The target is a HEAT repeat domain-containing protein from Morganellaceae.

Target sequence: MLDKKIELIISFVKRKIDQETLVQEYIENFDEINICYELELSMLEENSDAIEYFLYFGALLKYEYTCIHILNILILMQWHNSHEDLARLLQRYKDPSSVDALYQVSNFELEYLDFDDSYALAVKCIWGLGDIGTPEALEKLKILSTSDNEIIKENAINQLKRRSK

Starting binder sequence: MTLLEQVKNAKNAVEFAEANNKIYNQQYKALAAKYGAKGDEHMEFLKSLPEYQKAFEIRKAALRVIIPSSKEEYLASKRQ

Predicted starting complex, target first:
């Protein structure tokens, strides 16, 4: 079942089928498109590839995620490589429940990002905190604005400036 | 409190992730020291090891407190 779901998505990526065919065949074979559920199952199995494919599928469909709590847990897991995609999702939803997760991830040192001198993941988390903008998010941004990392510091300051208008 | 008990007692995403990551990182560091370098091919090898699977089952058991064990349970009860 999982392998066939992923094979359908791969067929679209390889341009063997179009998006309409992908959606039609997926629903025909699996009854629905429930990406929140697939992310939960993939997390139970620590299946990094499945996380990547289902997040891609959700982005393709502009899927409406109702499972913010699952996204919060998933972005905190260190066994996958999809943290930047998740940070962008949490930024879009602006849910206050994501503040602590975004703050912690902004300080992660993930091995697959060891060579990223732009600190793109941390920057995306900081922008997410800015968009949430609650007192708790601003408190986290104030901490980050004192970072020894100049990129993190400057981005946190910019978010605090944006929110103070 | 044991790491397993910490993971099972977690009350929110951050507490769960901190406890879960601690088990993951401790086991990963031990296996990396024993079997060498990282990478996708090395990760697949490490995941095949009994030591990895044992720690994974502990993390999975704790995660099932939060995540339903079937699609029926998911559809009937789960929402945040």
């Amino acid at each position: 079942m999982l392998d066939k779901k992923i094979e359908l998505i791969i067929s679209f990526v390889k341009r063997k089928i179009d998006q309409e065919t992908l959606v039609q065949e997926y629903i025909e074979n699996f009854d629905e498109i429930n990406i929140c559920y697939e992310l939960e199952l993939s997390m139970l199995e620590e299946n990094s590839d499945a996380i990547e494919y289902f997040l891609y599928f959700g982005a393709l469909l502009k899927y409406e995620y109702t499972c913010i709590h699952i996204l919060n847990i998933l972005i905190l897991m260190q066994w996958h490589n999809s943290h930047e995609d998740l940070a962008r999702l949490l930024q879009r939803y602006k849910d206050p429940s994501s503040v602590d997760a975004l703050y912690q991830v902004s300080n992660f040192e993930l091995e697959y990002l060891d060579f990223d001198d732009s600190y793109a993941l941390a920057v995306k988390c900081i922008w997410g905190l800015g968009d949430i903008g609650t007192p708790e998010a601003l408190e986290k941004l104030k901490i980050l604005s004192t970072s020894d990392n100049e990129i993190i510091k400057e981005n946190a300051i910019n978010q605090l400036k944006r929110r103070s208008k | 409190m044991t790491l397993l008990e910490q993971v099972k007692n977690a009350k929110n995403a951050v507490e769960f992730a901190e406890a879960n990551n601690k088990i993951y990182n401790q086991q990963y560091k031990a296996l990396a020291a024993k079997y060498g370098a990282k990478g996708d091919e090395h990760m697949e090898f490490l995941k095949s090891l009994p030591e990895y699977q044992k720690a994974f089952e502990i993390r999975k058991a704790a995660l099932r407190v939060i995540i339903p064990s079937s699609k029926e349970e998911y559809l009937a009860s789960k929402r945040q």

All structures and shifts in binding described here are computed, and none has been checked by experiment.

## Position 52

Problem: The binder's Tyr52 hydrogen-bonds to the target's Glu46. What does Y52K do?

Solution: It is predicted to weaken binding sharply, and the mutant has no reliable docked structure. Lysine could in principle pair with glutamate, but its flexible chain may be a poor substitute for the ring.

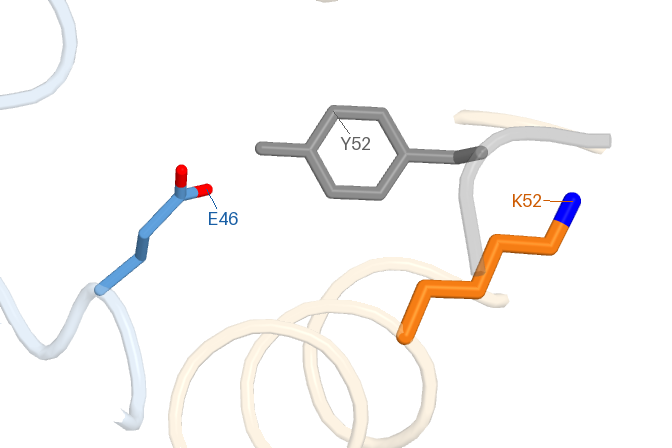
Y52K overlaid on the baseline pose near Glu46, with the old side chain gray, the new one orange and target residues blue. Here and below, any dashes link polar atoms that lie close in one sampled model; a bond that most other predictions lack is treated as absent in the text.

## Position 25

Problem: The binder's Asn25 hydrogen-bonds to the target's Gln78. How does N25V fare?

Solution: Predicted binding holds steady, and the baseline stays. Val25 only grazes Gln78, and the binder's Lys47 and Tyr52 lose their hydrogen bonds to the target's Glu46. These bonds may be dispensable, or new packing on the target's Leu76 and Met43 may compensate.

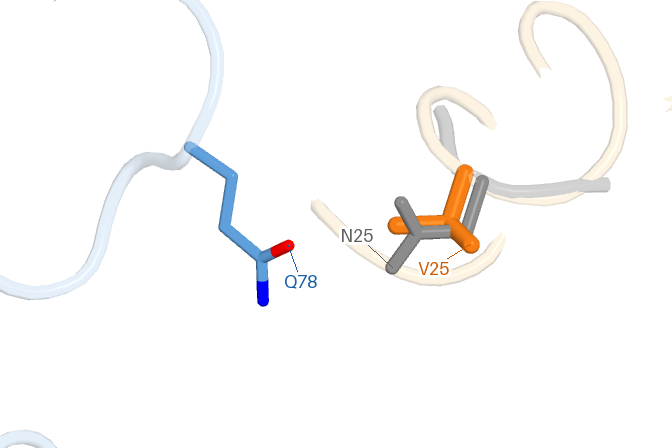
N25V beside the target's Gln78.

## Positions 59, 74 and 78

Problem: The binder's Arg59 forms a salt bridge with the target's Glu46, Tyr74 rests on the target's Tyr37 and Glu40, and Lys78 has no stable partner. What follows from R59K, Y74I and K78F?

Solution: Together they are predicted to weaken binding greatly, leaving the binder's placement uncertain. Losing arginine's reach or tyrosine's broad face could matter, but the effects cannot be separated.

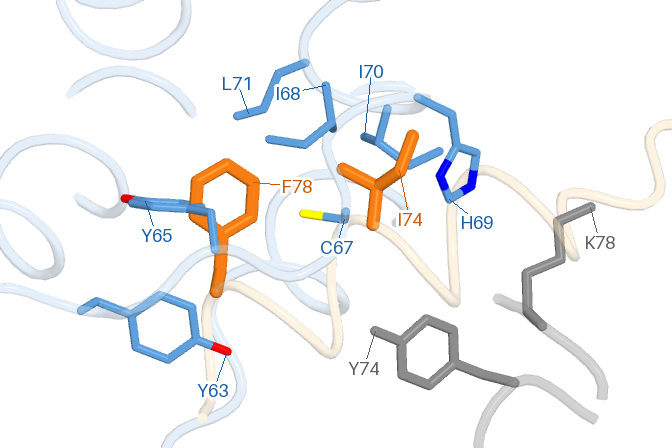
Y74I and K78F overlaid on the baseline pose, near target residues including Tyr65, Ile68 and His69.

## Position 75

Problem: The binder's Leu75 brushes the target's Glu32 and Asn34. Does L75I matter?

Solution: The prediction is essentially unchanged, so the replacement is not kept. Ile75 makes no lasting contact, suggesting a peripheral position.

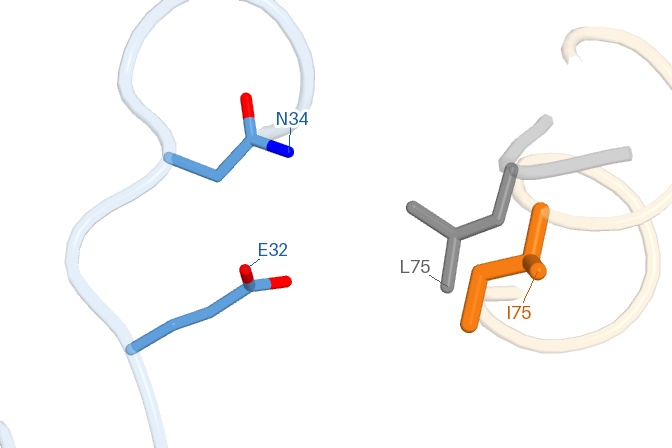
L75I with the target's Glu32 and Asn34.

## Position 20

Problem: The binder's Asn20 lightly touches the target's Met77. What happens with N20D?

Solution: N20D is predicted to strengthen binding and joins the baseline. Asp20 sits near the target's Glu46, a pairing of like charges that hardly explains the gain. The benefit may be indirect: the binder's Asn21 gains a hydrogen bond to the target's Gln78 backbone, and the binder's Lys29 gains a salt bridge to Glu111, although other contacts with that target residue disappear.

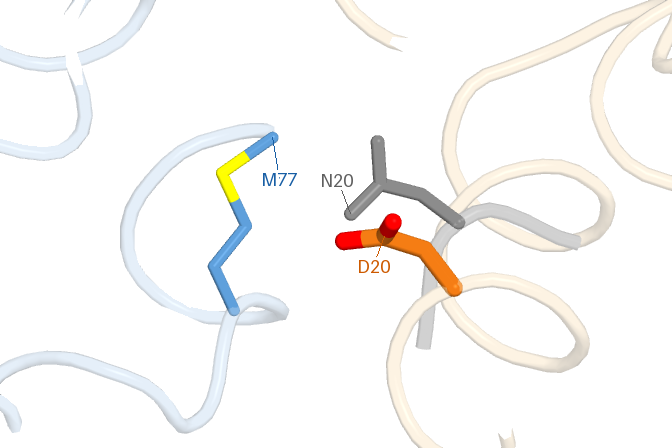
N20D next to the target's Met77.

## Position 78

Problem: The binder's Lys78 has no persistent target contact. What does reversing its charge with K78D do?

Solution: The reversal is predicted to weaken binding. Asp78 finds no partner either, while the binder's Tyr74 slips off the target's His69. Direct contacts do not explain the loss, though added negative charge may suit this acidic target poorly.

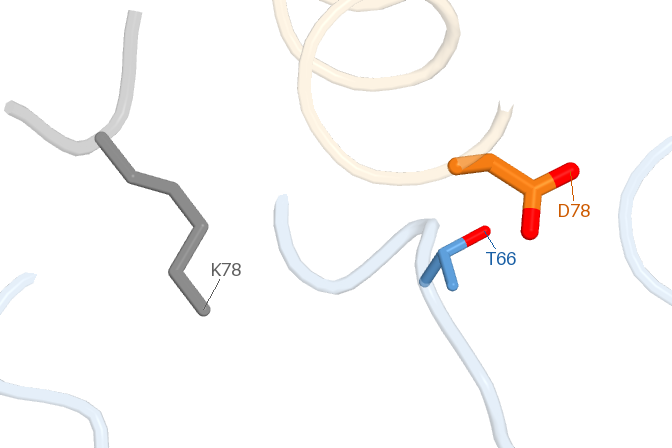
K78D near the target's Thr66, with the baseline binder overlaid on the new pose.

## Positions 17, 40 and 74

Problem: The binder's Ala17 packs against the target's Leu76, and Asp40 lies near the target's Asp49. The binder's Tyr74 now contacts the target's Cys67, His69 and Ile68 backbone. How do A17R, D40E and Y74R fare?

Solution: This mutant is predicted to weaken binding substantially. Arg17 reaches the target's Leu76, Gln78 and Phe108, Arg74 forms a salt bridge with the target's Glu40, and the binder's new Glu40 has no steady partner. Meanwhile, the binder's Asn21 loses its hydrogen bonds to the target backbone. Bulky Arg17, a helical turn away, may displace it, though no replacement is tested alone.

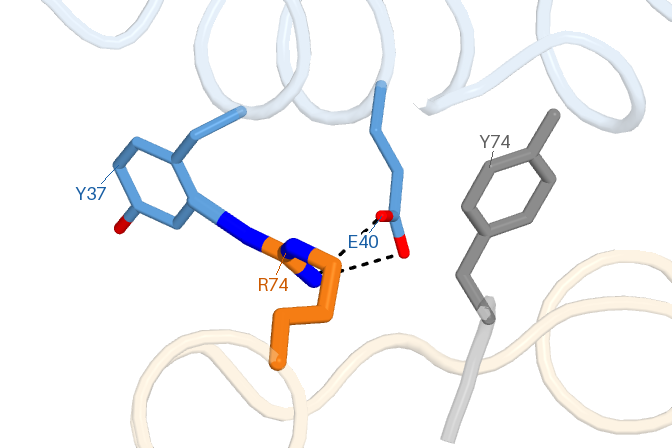
Y74R with the target's Tyr37 and Glu40, with the baseline binder overlaid on the new pose.

## Position 21

Problem: The binder's Asn21 hydrogen-bonds to the backbone of the target's Leu76 and Gln78. What is the effect of N21Y?

Solution: Predicted binding weakens drastically, and no dependable complex emerges. A small amide can donate and accept hydrogen bonds close against a backbone, where a tyrosine ring probably cannot fit.

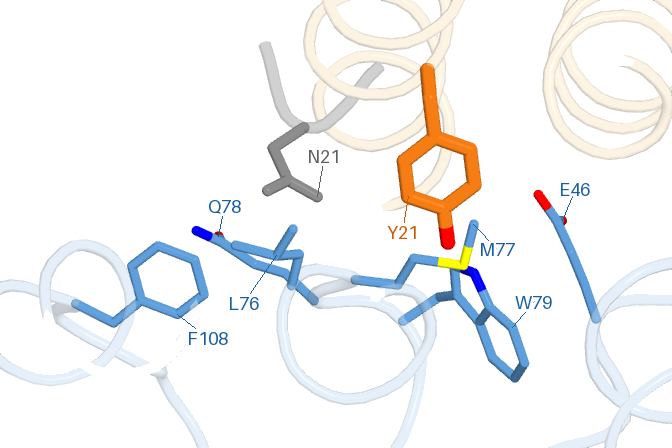
N21Y overlaid on the baseline pose, near the target's Leu76, Met77, Gln78 and Trp79.

## Positions 2, 43 and 71

Problem: The binder's Met43 skims the target's Glu46, while Thr2 and Lys71 have no steady contacts in this baseline. What do T2S, M43R and K71Y bring?

Solution: The combination is predicted to strengthen binding, and all three carry forward. Arg43 hydrogen-bonds to the target's Trp79 backbone, Tyr71 lies against the target's His69, and Ser2 stays free. A long hydrogen-bond donor and an aromatic ring plausibly extend the interface, but neither can be credited individually.

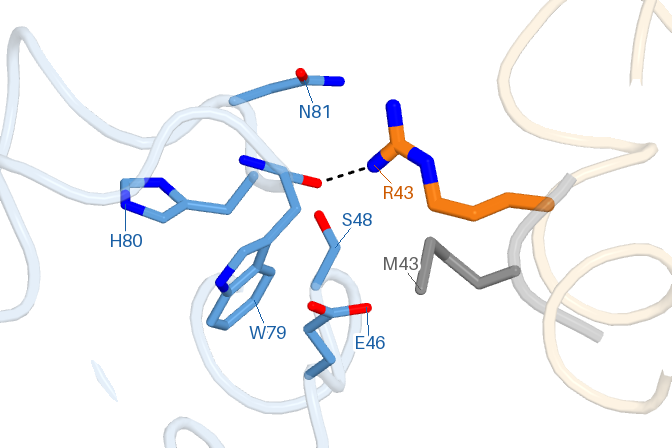
M43R among the target's Glu46, Trp79, His80 and Asn81.

## Positions 16, 47 and 60

Problem: The binder's Phe16 packs on the target's Met77, and Lys47 hydrogen-bonds to the target's Glu46 backbone. The binder's Lys60 touches the target's Leu44 and pairs with Glu45. What about F16H, K47R and K60R?

Solution: These replacements are predicted to weaken binding severely, with no trustworthy pose. Both arginines preserve charge, so suspicion falls on putting polar histidine against a greasy methionine.

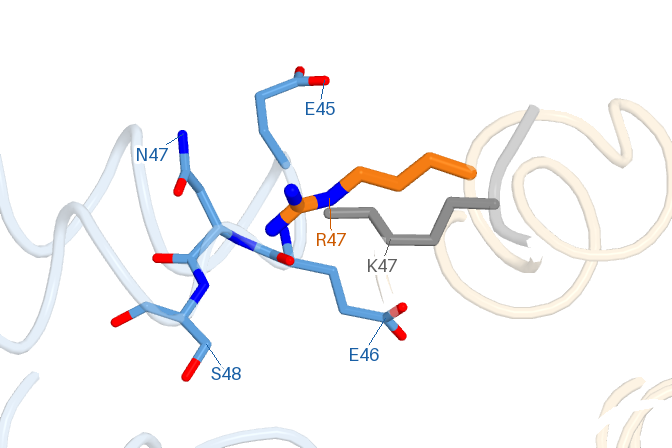
K47R overlaid on the baseline pose beside the target's Glu45, Glu46 and Asn47.

## Positions 13, 56 and 78

Problem: The binder's Ala13 grazes the target's Ile73 and Leu76, Phe56 covers the target's Glu45 and Glu46, and Lys78 now forms a salt bridge with the target's Asp95. How do A13F, F56L and K78Q fare?

Solution: The set is predicted to weaken binding. Phe13 packs against the target's Ile73, Leu76 and Met77, but Leu56 retains only Glu46, and Gln78 on the binder just brushes the target's Ser97. The lost salt bridge and smaller side chain at 56 may outweigh the added packing.

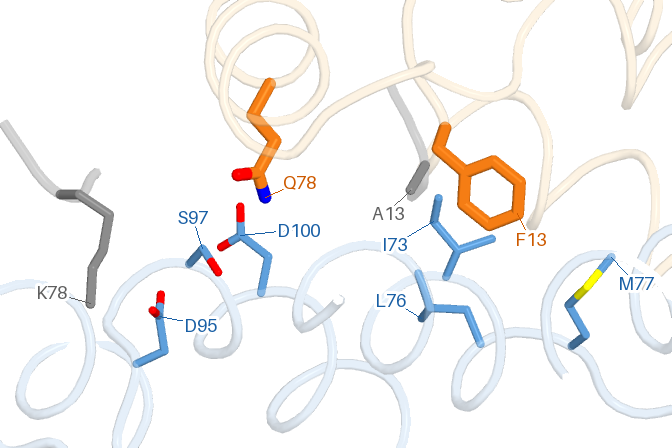
A13F and K78Q with target residues including Ile73, Leu76, Met77 and Asp95.

## Position 14

Problem: The binder's Val14 rests on the target's Asp100 and Gln104. What does V14T do?

Solution: Binding is predicted to stay about level, and the baseline stands. Thr14 keeps the contact with Gln104, probably because it resembles valine in shape and this patch is polar.

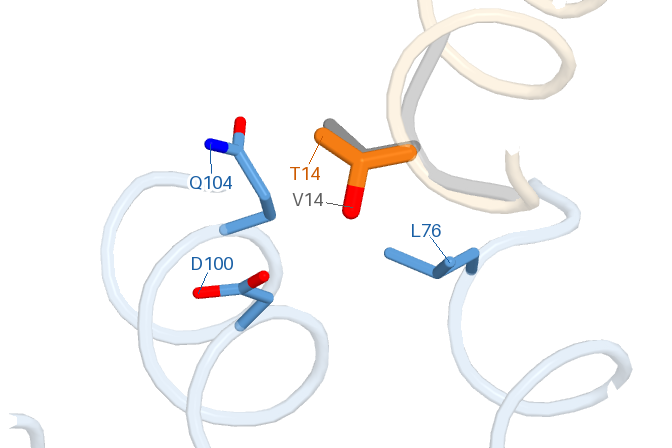
V14T near the target's Leu76, Asp100 and Gln104.

## Positions 20, 43 and 71

Problem: The binder's Asp20, Arg43 and Tyr71 meet the target's Met77, Trp79 backbone and His69, respectively, the first only faintly. What happens on reverting them with D20N, R43M and Y71K?

Solution: The reversal is predicted to weaken binding markedly. Asn20 packs on Met77, Met43 has no firm contact, and Lys71 shifts to the target's Tyr37. The binder's Asn21 also loses its bond to the target's Gln78 backbone. Ser2 remains, so the earlier gains probably come from the reverted group.

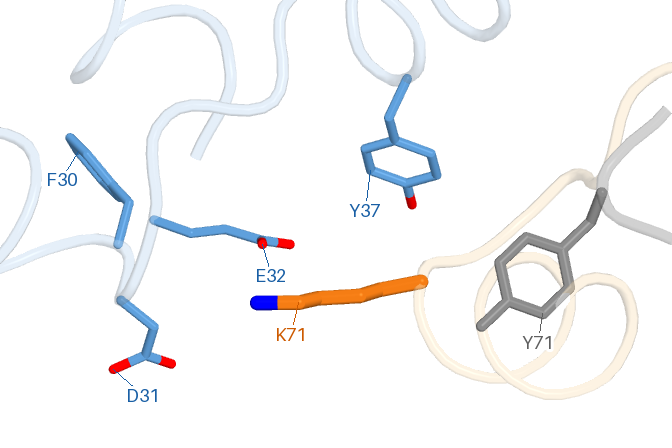
Y71K near the target's Glu32 and Tyr37, with the baseline binder overlaid on the new pose.

## Positions 21, 67 and 77

Problem: The binder's Asn21 holds the target's backbone at Leu76 and Gln78. The binder's Ile67 nestles among the target's Glu40, Met43, Leu44 and Ile70, and Ser77 hydrogen-bonds to the target's Asp95. What do N21E, I67H and S77N do?

Solution: They are predicted to weaken binding heavily, and the binder docks differently. Glu21 pairs with the target's Lys124 but lies near its Glu84, His67 meets the target's Val123, Lys124 and Trp127, and Asn77 is unengaged. Losing both a backbone-binding amide and a hydrophobic anchor probably makes the original site unfavorable.

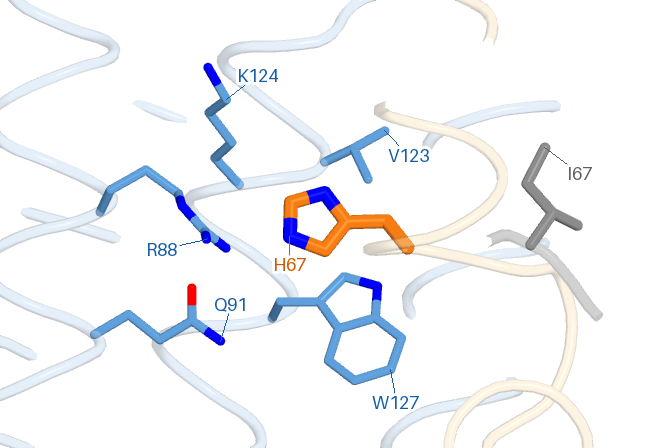
I67H near the target's Val123, Lys124 and Trp127, with the baseline binder overlaid on the new pose.

## Positions 52, 60 and 70

Problem: The binder's Tyr52 hydrogen-bonds to the target's Glu46, Lys60 contacts the target's Leu44 and Glu45, and Ser70 touches the target's Ile73. How do Y52F, K60R and S70I fare?

Solution: No real change in binding is predicted, and none is adopted. Arg60 and Ile70 keep their predecessors' contacts, while Phe52 only skims Glu46. Set beside Y52K, this suggests that the ring matters more than its hydroxyl.

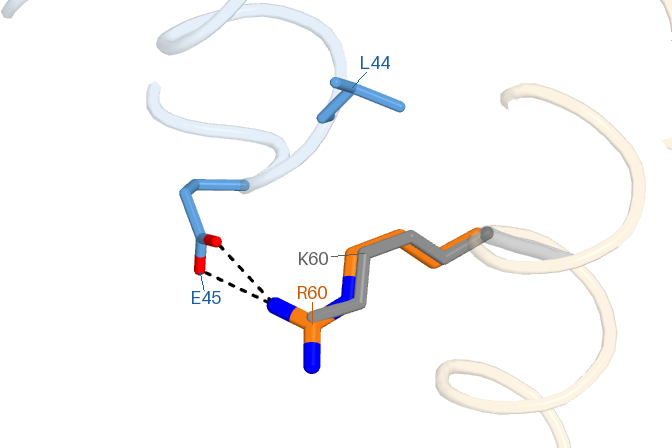
K60R with the target's Leu44 and Glu45.

## Position 47

Problem: The binder's Lys47 hydrogen-bonds to the target's Glu46 backbone. What does K47R do alone?

Solution: It leaves predicted binding much the same and is not retained. Arg47 makes the same bond. With K60R also tolerated in the previous mutant, F16H becomes the likeliest cause of the large loss when all three were combined.

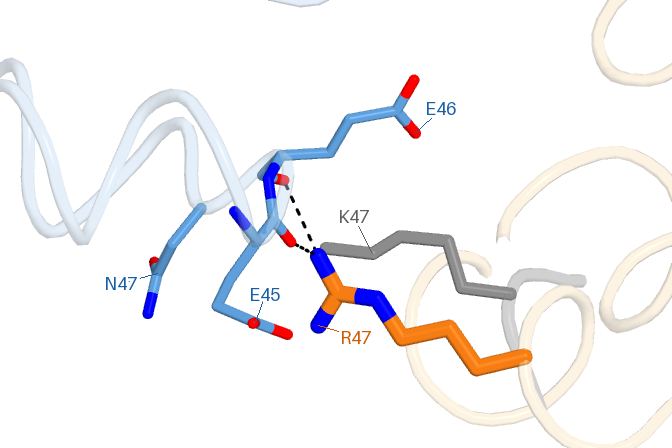
K47R beside the target's Glu45, Glu46 and Asn47.

## Positions 21, 47 and 56

Problem: The binder's Asn21 and Lys47 bond to the target's backbone, at Leu76 and Gln78 and at Glu46 respectively, while Phe56 covers the target's Glu45 and Glu46. What follows from N21T, K47V and F56V?

Solution: This mutant is predicted to weaken binding steeply, and its docking is unresolved. The shorter, branched side chains probably cannot reach the old partners, though their individual effects are unknown.

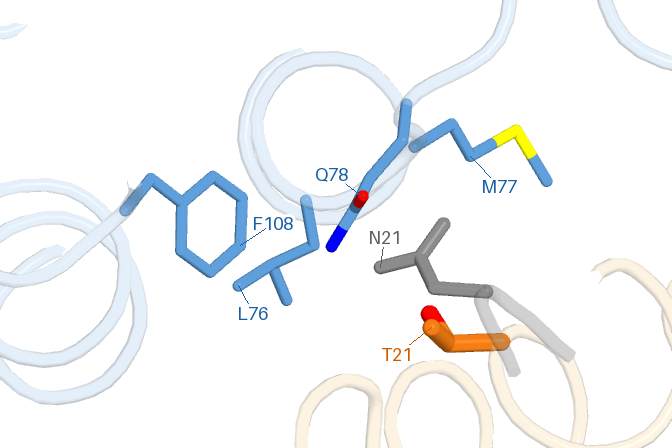
N21T overlaid on the baseline pose near the target's Leu76, Met77, Gln78 and Phe108.

## What the target wants

The best design carries T2S, N20D, M43R and K71Y. It has a confidently modelled interface and is predicted to bind far more strongly than the starting binder.

Final sequence: MSLLEQVKNAKNAVEFAEADNKIYNQQYKALAAKYGAKGDEHREFLKSLPEYQKAFEIRKAALRVIIPSSYEEYLASKRQ

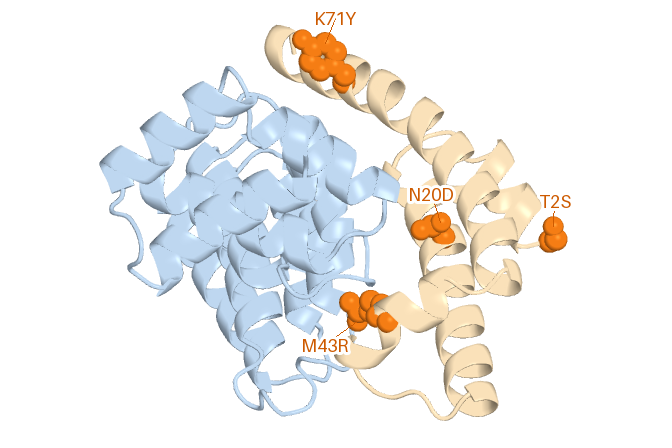
The final complex, with the target pale blue, the binder pale orange and side chains that differ from the start as orange spheres.

The predictions favor a compact amide at binder position 21, against the target's Leu76 and Gln78 backbone. Every mutant that replaces Asn21 fares much worse. They also favor Asp20, and Arg43 together with Tyr71, which reach the target's Trp79 backbone and His69.

Around the target's Met43 to Glu46, the favored binder offers aromatic rings at 52 and 56, positive side chains at 47, 59 and 60, and hydrophobic Leu63 and Ile67. Elsewhere, binder Phe16 covers the target's Met77, small Ala17 meets Leu76, and binder Tyr74 and Lys78 contact the target's Asp95. Much of this support comes from combined replacements or modelled contacts alone.

Conservative changes appear tolerated at binder positions 14, 47, 60 and 75, as is valine at 25. The predictions argue against lysine at 52 and aspartate at 78 and, less certainly, against bulk at 17 or histidine at 16 and 67.